# Reshaping an antibody interface on a Lysobacter nitrile hydratase

A lone tryptophan headed a run of hydrophobic residues near the end of the target, a nitrile hydratase from Lysobacter (possibly a single domain of it). An antibody Fv was modeled against this region and its neighbors, and a script tried changes in turn, each on the best design so far, called the parent sequence. All structures and binding effects were computed, and none was tested experimentally.

Target sequence: MANQSQTLALLKGLAEDDALRARMETDPVATLAEFGFVVDPSIAPERVSLPSKEHLRENADKFARQLEATSGWIIFCR

Starting antibody: VH: QVQLVQSGAEVKKPGASVKVSCKASGYTFIYYYINWVRQAPGQGLEWMGNINPNSGSANYNEKFKNRVTMTRDTSTSTVYMELSSLRSEDTAVYYCARPDGIALAYWGQGTLVTVSS VL: DIVMTQSPDSLAVSLGERATINCKSSQSLLDEYQDKLLLTWYQQKPGQPPKLLIYWASTRESGVPDRFSGSGSGTDFTLTISSLQAEDVAVYYCQNNYDGLPTFGGGTKVEIK

Here is the predicted structure of the unmutated complex.
């Protein structure tokens, strides 16, 4: 997978780092790639919306497994 | 058109290993995890694990983690599943499958592995 | 692991009649952020791989006829075939997509009565 430590690093960053959160919301393809998630740019959205930091912390294990089971960005689409 | 083409049927003895291949075409190989799901005769579906074809990292169902290895070859757009220490209850059709969103939208044709003495 | 329980194990339905298949999960499959029920239905005909029918509990995959519909809440899900056709004879499986460890129901075989 994106190394399991990379998955956890992404989720920790999205739960703590406002700059990372902003980059993820405005450029999910490039941001996912920083953490080893190479996704199809022709179908990925230009923007996503992130859960709150608290929601990410409370559901970290679920999000980690979902990122590795899906097309990464889809878990952040409402 | 997305296509997953698997290697042919195998007959094995208990204790042996089997390596099943799954060649992907019609899309960019490194963009999508490949999943392996098996189905014993007359039985339901059982997820075995998946592999990130970009990094080569895999997640395994706990039931199989000591006996299964998933690998890939990016130059041939092929993933492999190897199951060792085979038992008669490992007789099954083994499928590779690719997600589209949350669901497994594309499936290989299946590979029958028969384990008998 | 999330346990998926299907009922009935088999179902005989006359051509043109309604078939109803139930699936129950051992915990809620509602993802609160996505506001989606992370439940998938597959159709499998003899000698073929599973075919994706419905995802997010109620969204039909492209090319799936309108007679197939899905519904549900939390832990209880239904696949309905409104007017059974001969080509609908198959085994139907539900699948949990909630937590990245996919688990499947035991299947429901649909036959023509």
């Amino acid at each position: 997978m994106a190394n399991q430590s990379q998955t956890l690093a992404l989720l920790k960053g999205l739960a703590e780092d406002d700059a990372l959160r902003a980059r993820m919301e405005t450029d999910p393809v490039a941001t996912l790639a920083e953490f080893g998630f190479v996704v199809d740019p022709s179908i990925a959205p230009e923007r996503v919306s992130l859960p709150s930091k608290e929601h990410l912390r409370e559901n970290a294990d679920k999000f980690a497994r979902q990122l590795e089971a899906t097309s990464g960005w889809i878990i952040f689409c409402r | 058109q997305v296509q997953l083409v698997q290697s042919g049927a195998e007959v094995k003895k208990p204790g042996a290993s089997v390596k099943v291949s799954c060649k992907a075409s019609g899309y960019t190989f490194i963009y999508y995890y490949i999943n392996w799901v098996r189905q014993a005769p007359g039985q339901g579906l059982e997820w075995m694990g998946n592999i990130n074809p970009n990094s080569g990292s895999a997640n395994y169902n706990e039931k199989f983690k000591n006996r299964v290895t998933m690998t890939r070859d990016t130059s041939t757009s092929t993933v492999y599943m190897e199951l060792s220490s085979l038992r008669s209850e490992d007789t099954a059709v083994y499928y590779c499958a690719r997600p589209d969103g949350i669901a497994l939208a594309y499936w290989g044709q299946g590979t029958l592995v028969t384990v008998s003495s | 692991d999330i346990v998926m329980t299907q009922s009935p194990d088999s179902l005989a339905v006359s051509l043109g009649e309604r078939a109803t298949i139930n699936c129950k999960s051992s915990q809620s499959l509602l993802d609160e952020y996505q506001d989606k029920l992370l439940l998938t239905w597959y159709q499998q005909k003899p000698g073929q791989p599973p075919k994706l029918l419905i995802y997010w509990a109620s969204t039909r995959e492209s090319g799936v006829p309108d007679r197939f519909s899905g519904s549900g809440s939390g832990t209880d899900f239904t696949l309905t075939i409104s007017s059974l056709q001969a080509e609908d004879v198959a085994v139907y499986y539900c699948q949990n997509n909630y937590d990245g460890l996919p688990t499947f129901g035991g299947g429901t075989k649909v036959e023509i009565k």

Numbering is sequential along each chain. Antibody residues carry a VH or VL label, and unlabeled residues are the target's.

At the start, VH Tyr31 lay along the loop from Val38 to Pro41. VL Asp31 formed a salt bridge with Lys62, while VL Tyr33 reached Leu50, Pro51, Phe76 and Arg78.

## Trial 1: VH Tyr32Arg

Predicted binding by the VH Tyr32Arg variant trailed that of the parent sequence. The CDR-H1 tyrosine had rested against Asp40 and hydrogen-bonded to it. Arginine could in principle pair with that acid, but no reliable pose emerged, suggesting that charge could not replace the ring.

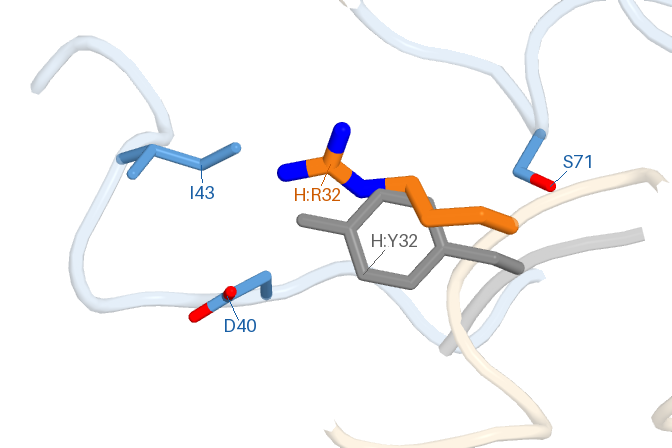
VH Tyr32Arg with the old side chain in gray, the new one in orange, and target Asp40, Ile43 and Ser71 in blue. The close-ups each come from a single predicted structure, whose polar contacts are dashed; a bond that most other predictions lack is treated as absent in the text.

## Trial 2: VL Asn97Asp

The computed affinity with VL Asn97Asp fell far below that of the parent sequence. This CDR-L3 asparagine had only grazed Gln66, and the variant could not be placed confidently. So slight a contact does not explain the loss.

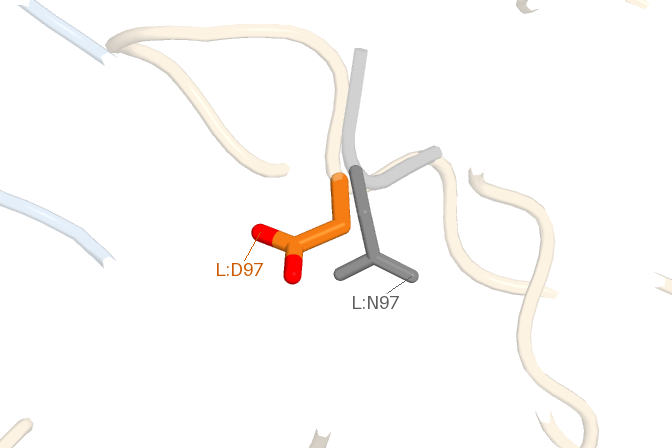
VL Asn97Asp overlaid on the parent pose, with no target residue near enough to draw.

## Trial 3: VL Tyr33Asp

VL Tyr33Asp improved predicted affinity and was carried forward. This CDR-L1 position gave up its aromatic packing and a hydrogen bond to the Ser49 backbone. The aspartate instead formed a salt bridge with Lys62, hydrogen-bonded to His55 and leaned on Phe63, while its backbone and that of VL Glu32 bonded to Arg78. An acid plausibly suited these basic surroundings.

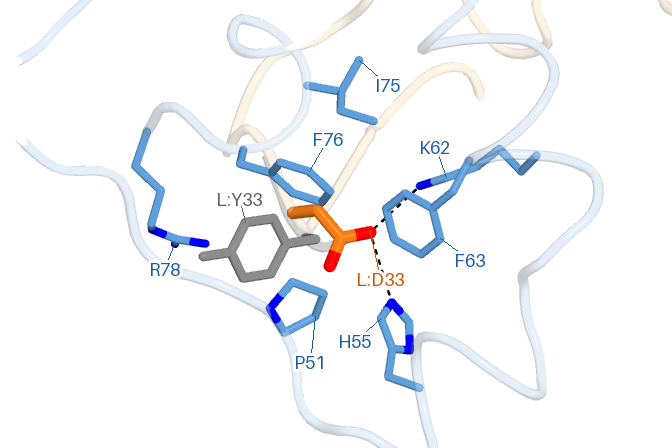
VL Tyr33Asp among target Pro51, His55, Lys62, Phe63 and Arg78.

## Trial 4: VL Gln34Tyr

The short version for VL Gln34Tyr: much worse expected binding. Glutamine had sat against Ile75, whereas tyrosine merely brushed Pro51. Both new backbone bonds to Arg78 disappeared, so the ring may have unsettled CDR-L1.

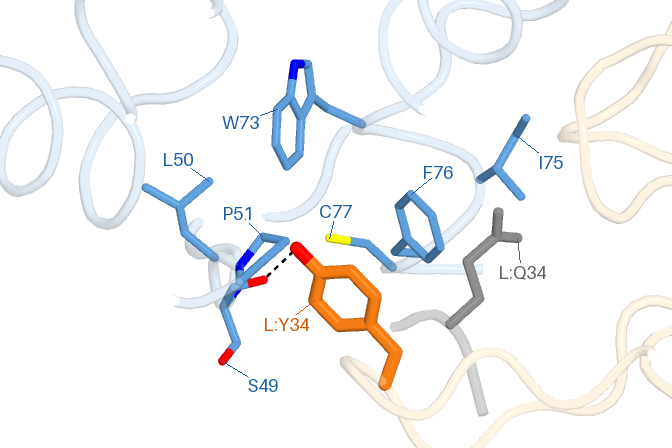
VL Gln34Tyr near target Pro51, Trp73, Ile75 and Phe76.

## Trial 5: VL Leu38Phe

Modeled binding by the VL Leu38Phe variant lagged behind that of the parent sequence. Phenylalanine made fuller contact with Gln66 than leucine had, but the same backbone bonds to Arg78 were lost, which probably outweighed the added packing.

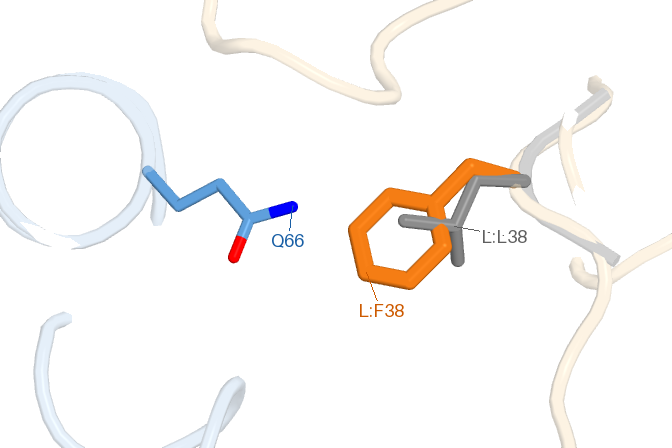
VL Leu38Phe beside target Gln66.

## Trial 6: VH Tyr31Arg/Asn50Lys/Ser55Tyr

The affinity predicted for VH Tyr31Arg/Asn50Lys/Ser55Tyr was far below that of the parent sequence. VH Tyr31 had covered Val38 through Pro41, VH Asn50 had skimmed Glu68 and Ala69, and VH Ser55 had lacked a consistent partner. The variant had no dependable pose. Losing the VH Tyr31 ring is a plausible cause, though no change was isolated.

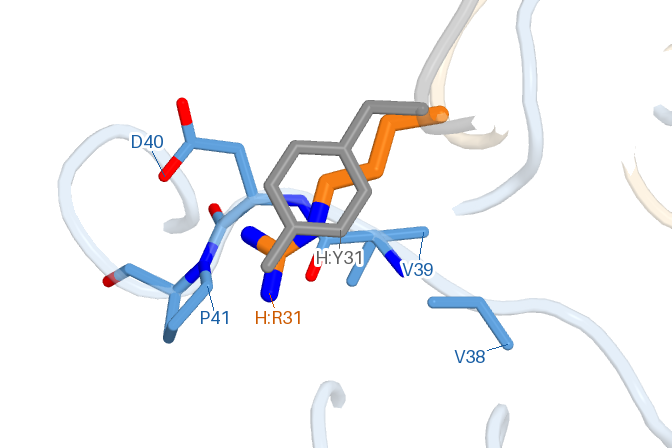
VH Tyr31Arg overlaid on the parent pose beside target Val38, Val39, Asp40 and Pro41.

## Trial 7: VL Gly100Tyr

VL Gly100Tyr sharply weakened predicted affinity. The CDR-L3 glycine had lightly touched Arg65 and Ala69, and with tyrosine the docking became uncertain. There may have been no room for a ring so close to the helix.

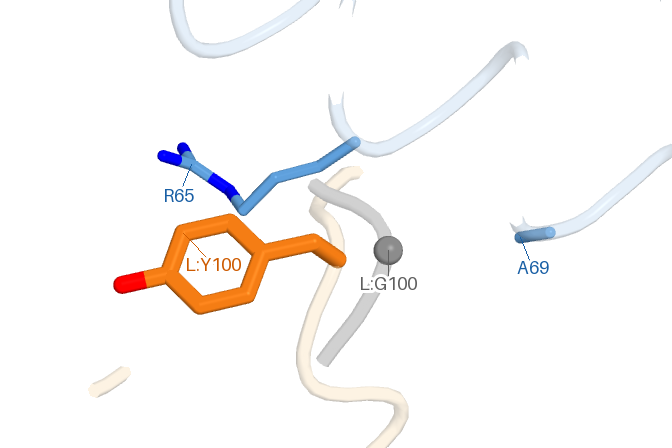
VL Gly100Tyr overlaid on the parent pose near target Arg65 and Ala69.

## Trial 8: VL Asp31Trp

In short, VL Asp31Trp meant far worse expected binding. The aspartate had paired with Lys62 and hydrogen-bonded to Gln66. Bulky, neutral tryptophan cannot make that salt bridge, which may be why no convincing complex formed.

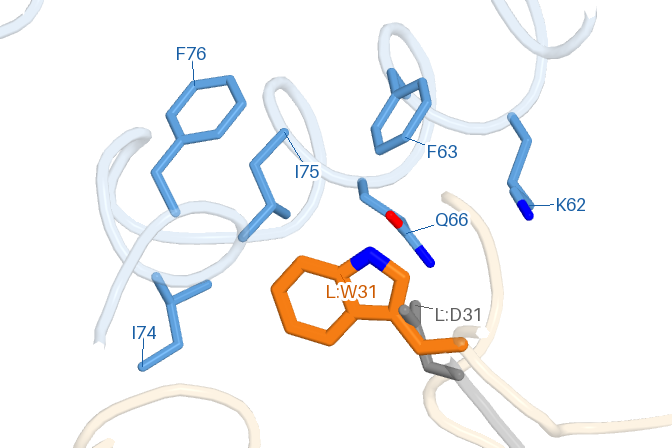
VL Asp31Trp with target Lys62, Phe63, Gln66 and Ile74.

## Trial 9: VH Asn50Asp/Asn52Asp/Gly101Trp

Predicted binding by the VH Asn50Asp/Asn52Asp/Gly101Trp variant fell far short of the parent sequence. The CDR-H2 asparagines had made little or no contact, and VH Gly101 in CDR-H3 had just reached Ile74. With no trustworthy pose, the effects of added charge and added bulk could not be separated.

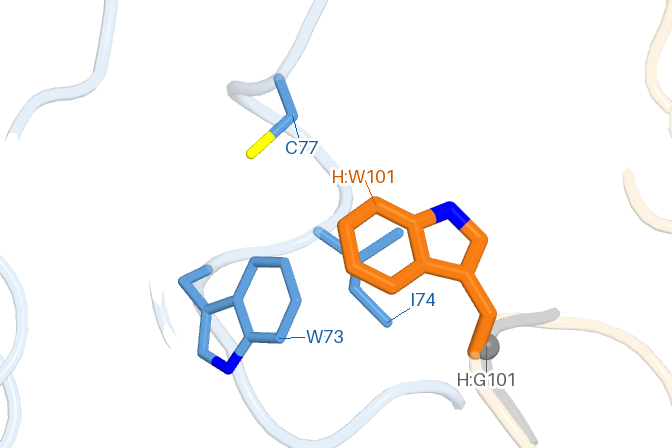
VH Gly101Trp overlaid on the parent pose near target Trp73, Ile74 and Cys77.

## Trial 10: VL Asp33Phe

The computed affinity with VL Asp33Phe roughly equaled that of the parent sequence, so aspartate stayed. Phenylalanine traded the polar bonds for packing against Pro51, Leu56, Phe63, Ile74 and Ile75. The pose shifted, giving VH new contacts at Ala69 and Ser71 while VL Asp31 lost Lys62 and Gln66. Gains and losses apparently canceled.

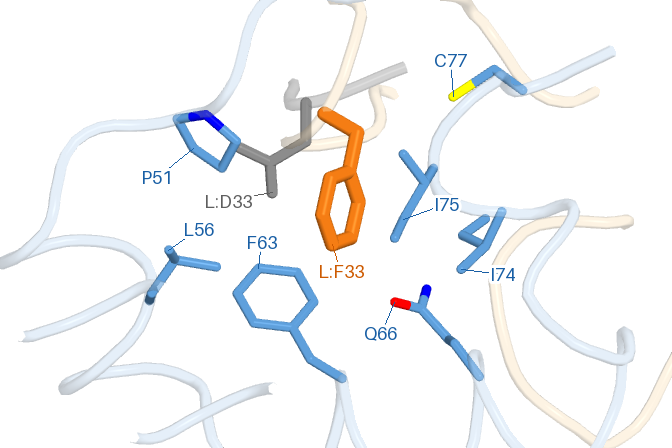
VL Asp33Phe among target Pro51, Leu56, Phe63, Ile74 and Ile75.

## Trial 11: VH Gly101Ala

VH Gly101Ala raised predicted affinity and joined VL Tyr33Asp in the parent sequence. Where glycine had grazed Ile74, alanine pressed against Trp73, the lone tryptophan, and neighboring VH Ile102 gained contact with Ile74. One methyl group seemed enough to tighten the fit against this hydrophobic stretch.

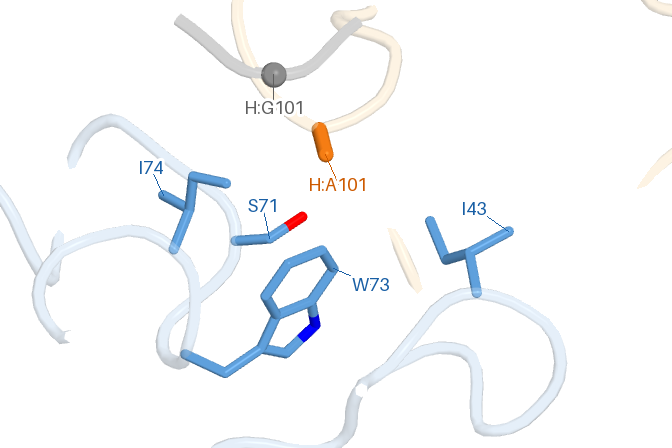
VH Gly101Ala with target Ile43, Ser71, Trp73 and Ile74.

## Trial 12: VL Leu38Phe

The verdict on VL Leu38Phe in the updated parent sequence: much worse predicted binding. This time phenylalanine, like leucine, hardly met Gln66. VH Ala101 also lost Trp73 and VL Asp35 lost a salt bridge with Arg78, suggesting that the bulk disturbed contacts in both chains.

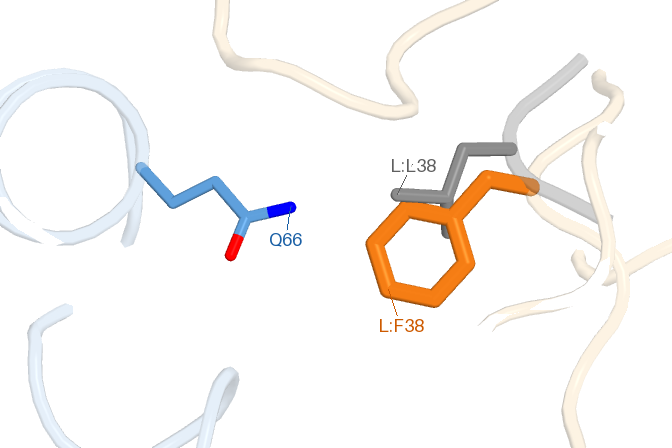
VL Leu38Phe next to target Gln66.

## Trial 13: VL Asp31Thr

Modeled binding by the VL Asp31Thr variant trailed the parent sequence by a wide margin. It removed the acid that had held Lys62 and Gln66, and no reliable pose remained. Since small threonine and large tryptophan both failed here, the missing carboxylate was a likelier cause than size.

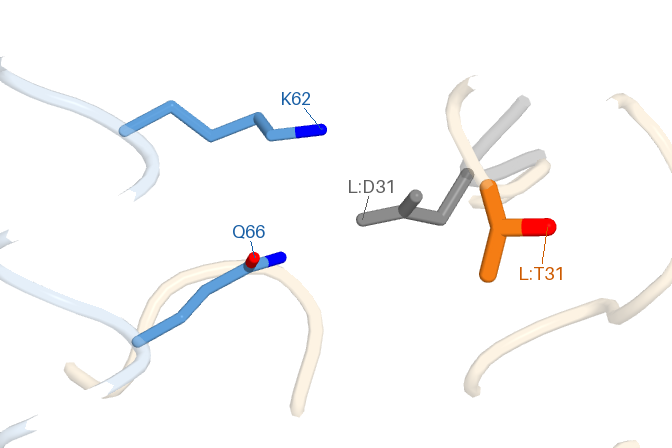
VL Asp31Thr overlaid on the parent pose beside target Lys62 and Gln66.

## Trial 14: VL Gln34Tyr

The affinity predicted for VL Gln34Tyr, now alongside VH Ala101, was far below that of the parent sequence. The position exchanged Ile75 for Phe63, Ile74 and Arg78, but VH Ala101 lost Trp73 and VH Ile102 lost Ile74. The ring may have competed with CDR-H3 for that patch.

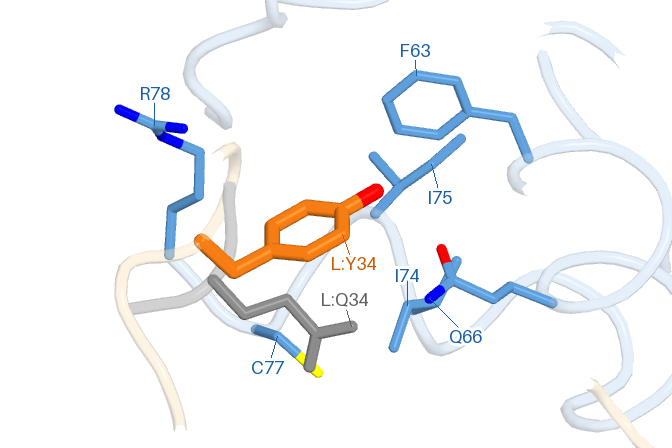
VL Gln34Tyr among target Phe63, Ile74, Ile75 and Arg78.

## Trial 15: VH Tyr31Met/VL Asp33Glu/VL Lys36Tyr

VH Tyr31Met/VL Asp33Glu/VL Lys36Tyr greatly weakened computed affinity. It removed the ring on the Val38 loop, lengthened the acid facing His55 and Lys62, and replaced a lysine that had brushed Arg78. The pose was uncertain, and no single change could be blamed.

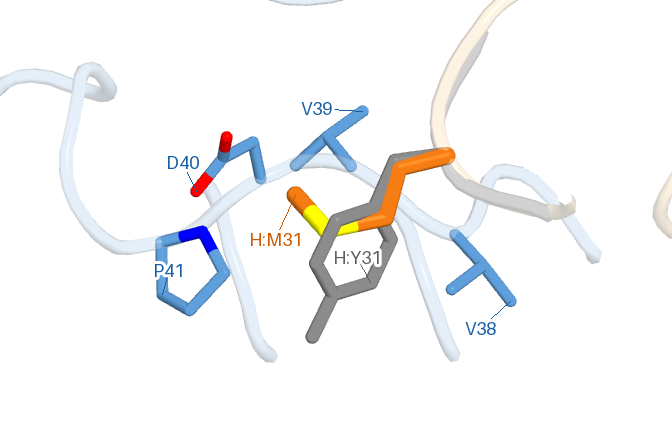
VH Tyr31Met overlaid on the parent pose along target Val38, Val39, Asp40 and Pro41.

## Trial 16: VL Asp33Tyr/Gln34Tyr/Leu38Phe

The short version for VL Asp33Tyr/Gln34Tyr/Leu38Phe: better expected binding, so all three were carried forward. The restored VL Tyr33 left His55 and Lys62, bonded to Arg78 and the backbones of Ser49 and Leu50, and nestled against Leu50, Pro51, Phe63 and Arg78. VL Tyr34 swapped Ile75 for Phe63, Ile74 and Arg78, while VL Phe38 settled onto Gln66 and Ile74.

The pose shifted too, with VH Tyr32 leaving Asp40 and Ile43 for Trp73. Each of these three residues had fared worse in earlier comparisons, so they probably depended on one another in the new arrangement.

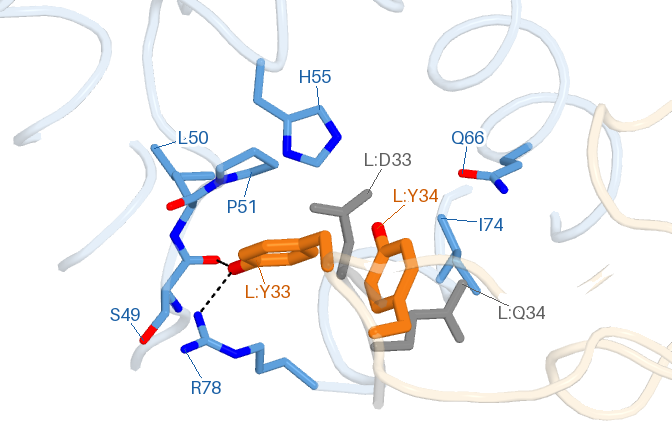
VL Asp33Tyr/Gln34Tyr with target Ser49, Leu50, Pro51, Ile74 and Arg78.

## Trial 17: VH Ala58Gly

Predicted binding by the VH Ala58Gly variant resembled that of the parent sequence, and alanine was kept. This CDR-H2 position bonded to Gln4 through its backbone either way, so the methyl seemed dispensable. VL Tyr33 lost its hydrogen bond to Arg78 at no evident cost.

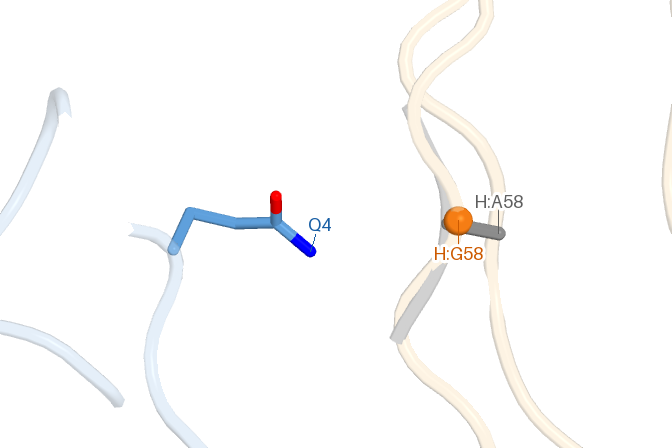
VH Ala58Gly beside target Gln4.

## What this target wants from a binder

The best design came from trial 16 and was predicted to bind far better than the start, with a confidently modeled interface. Its net changes were VH Gly101Ala and VL Gln34Tyr/Leu38Phe.

Final antibody: VH: QVQLVQSGAEVKKPGASVKVSCKASGYTFIYYYINWVRQAPGQGLEWMGNINPNSGSANYNEKFKNRVTMTRDTSTSTVYMELSSLRSEDTAVYYCARPDAIALAYWGQGTLVTVSS VL: DIVMTQSPDSLAVSLGERATINCKSSQSLLDEYYDKLFLTWYQQKPGQPPKLLIYWASTRESGVPDRFSGSGSGTDFTLTISSLQAEDVAVYYCQNNYDGLPTFGGGTKVEIK

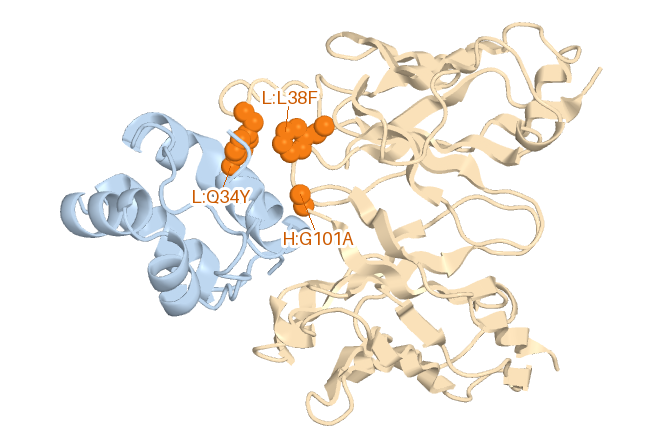
The final complex, with the target in pale blue, the antibody in pale orange and side chains that differ from the start as orange spheres.

In VL, the predictions favored an aspartate at position 31 facing Lys62 and Gln66, supported by VL Tyr98. Beside it they favored an aromatic cluster of VL Tyr33, VL Tyr34 and VL Phe38 spread over Pro51, Phe63, Ile74 and Arg78. Without the other two rings, VL position 33 did better with aspartate, and about as well with phenylalanine as with aspartate.

In VH, they favored a small alanine at position 101 near Trp73 and Ile74, and a retained tyrosine at position 32. VH Tyr31 on the Val38 loop and VH Tyr33 against Glu68 and Ser71 also carried the modeled interface, though neither was changed alone.

The predictions argued against removing the VL Asp31 carboxylate, putting arginine at VH 32 or aspartate at VL 97, replacing VL Gly100 with a large ring, or adding VL Tyr34 or VL Phe38 singly beside VL Asp33. Those two aromatics were favored only as part of the full cluster.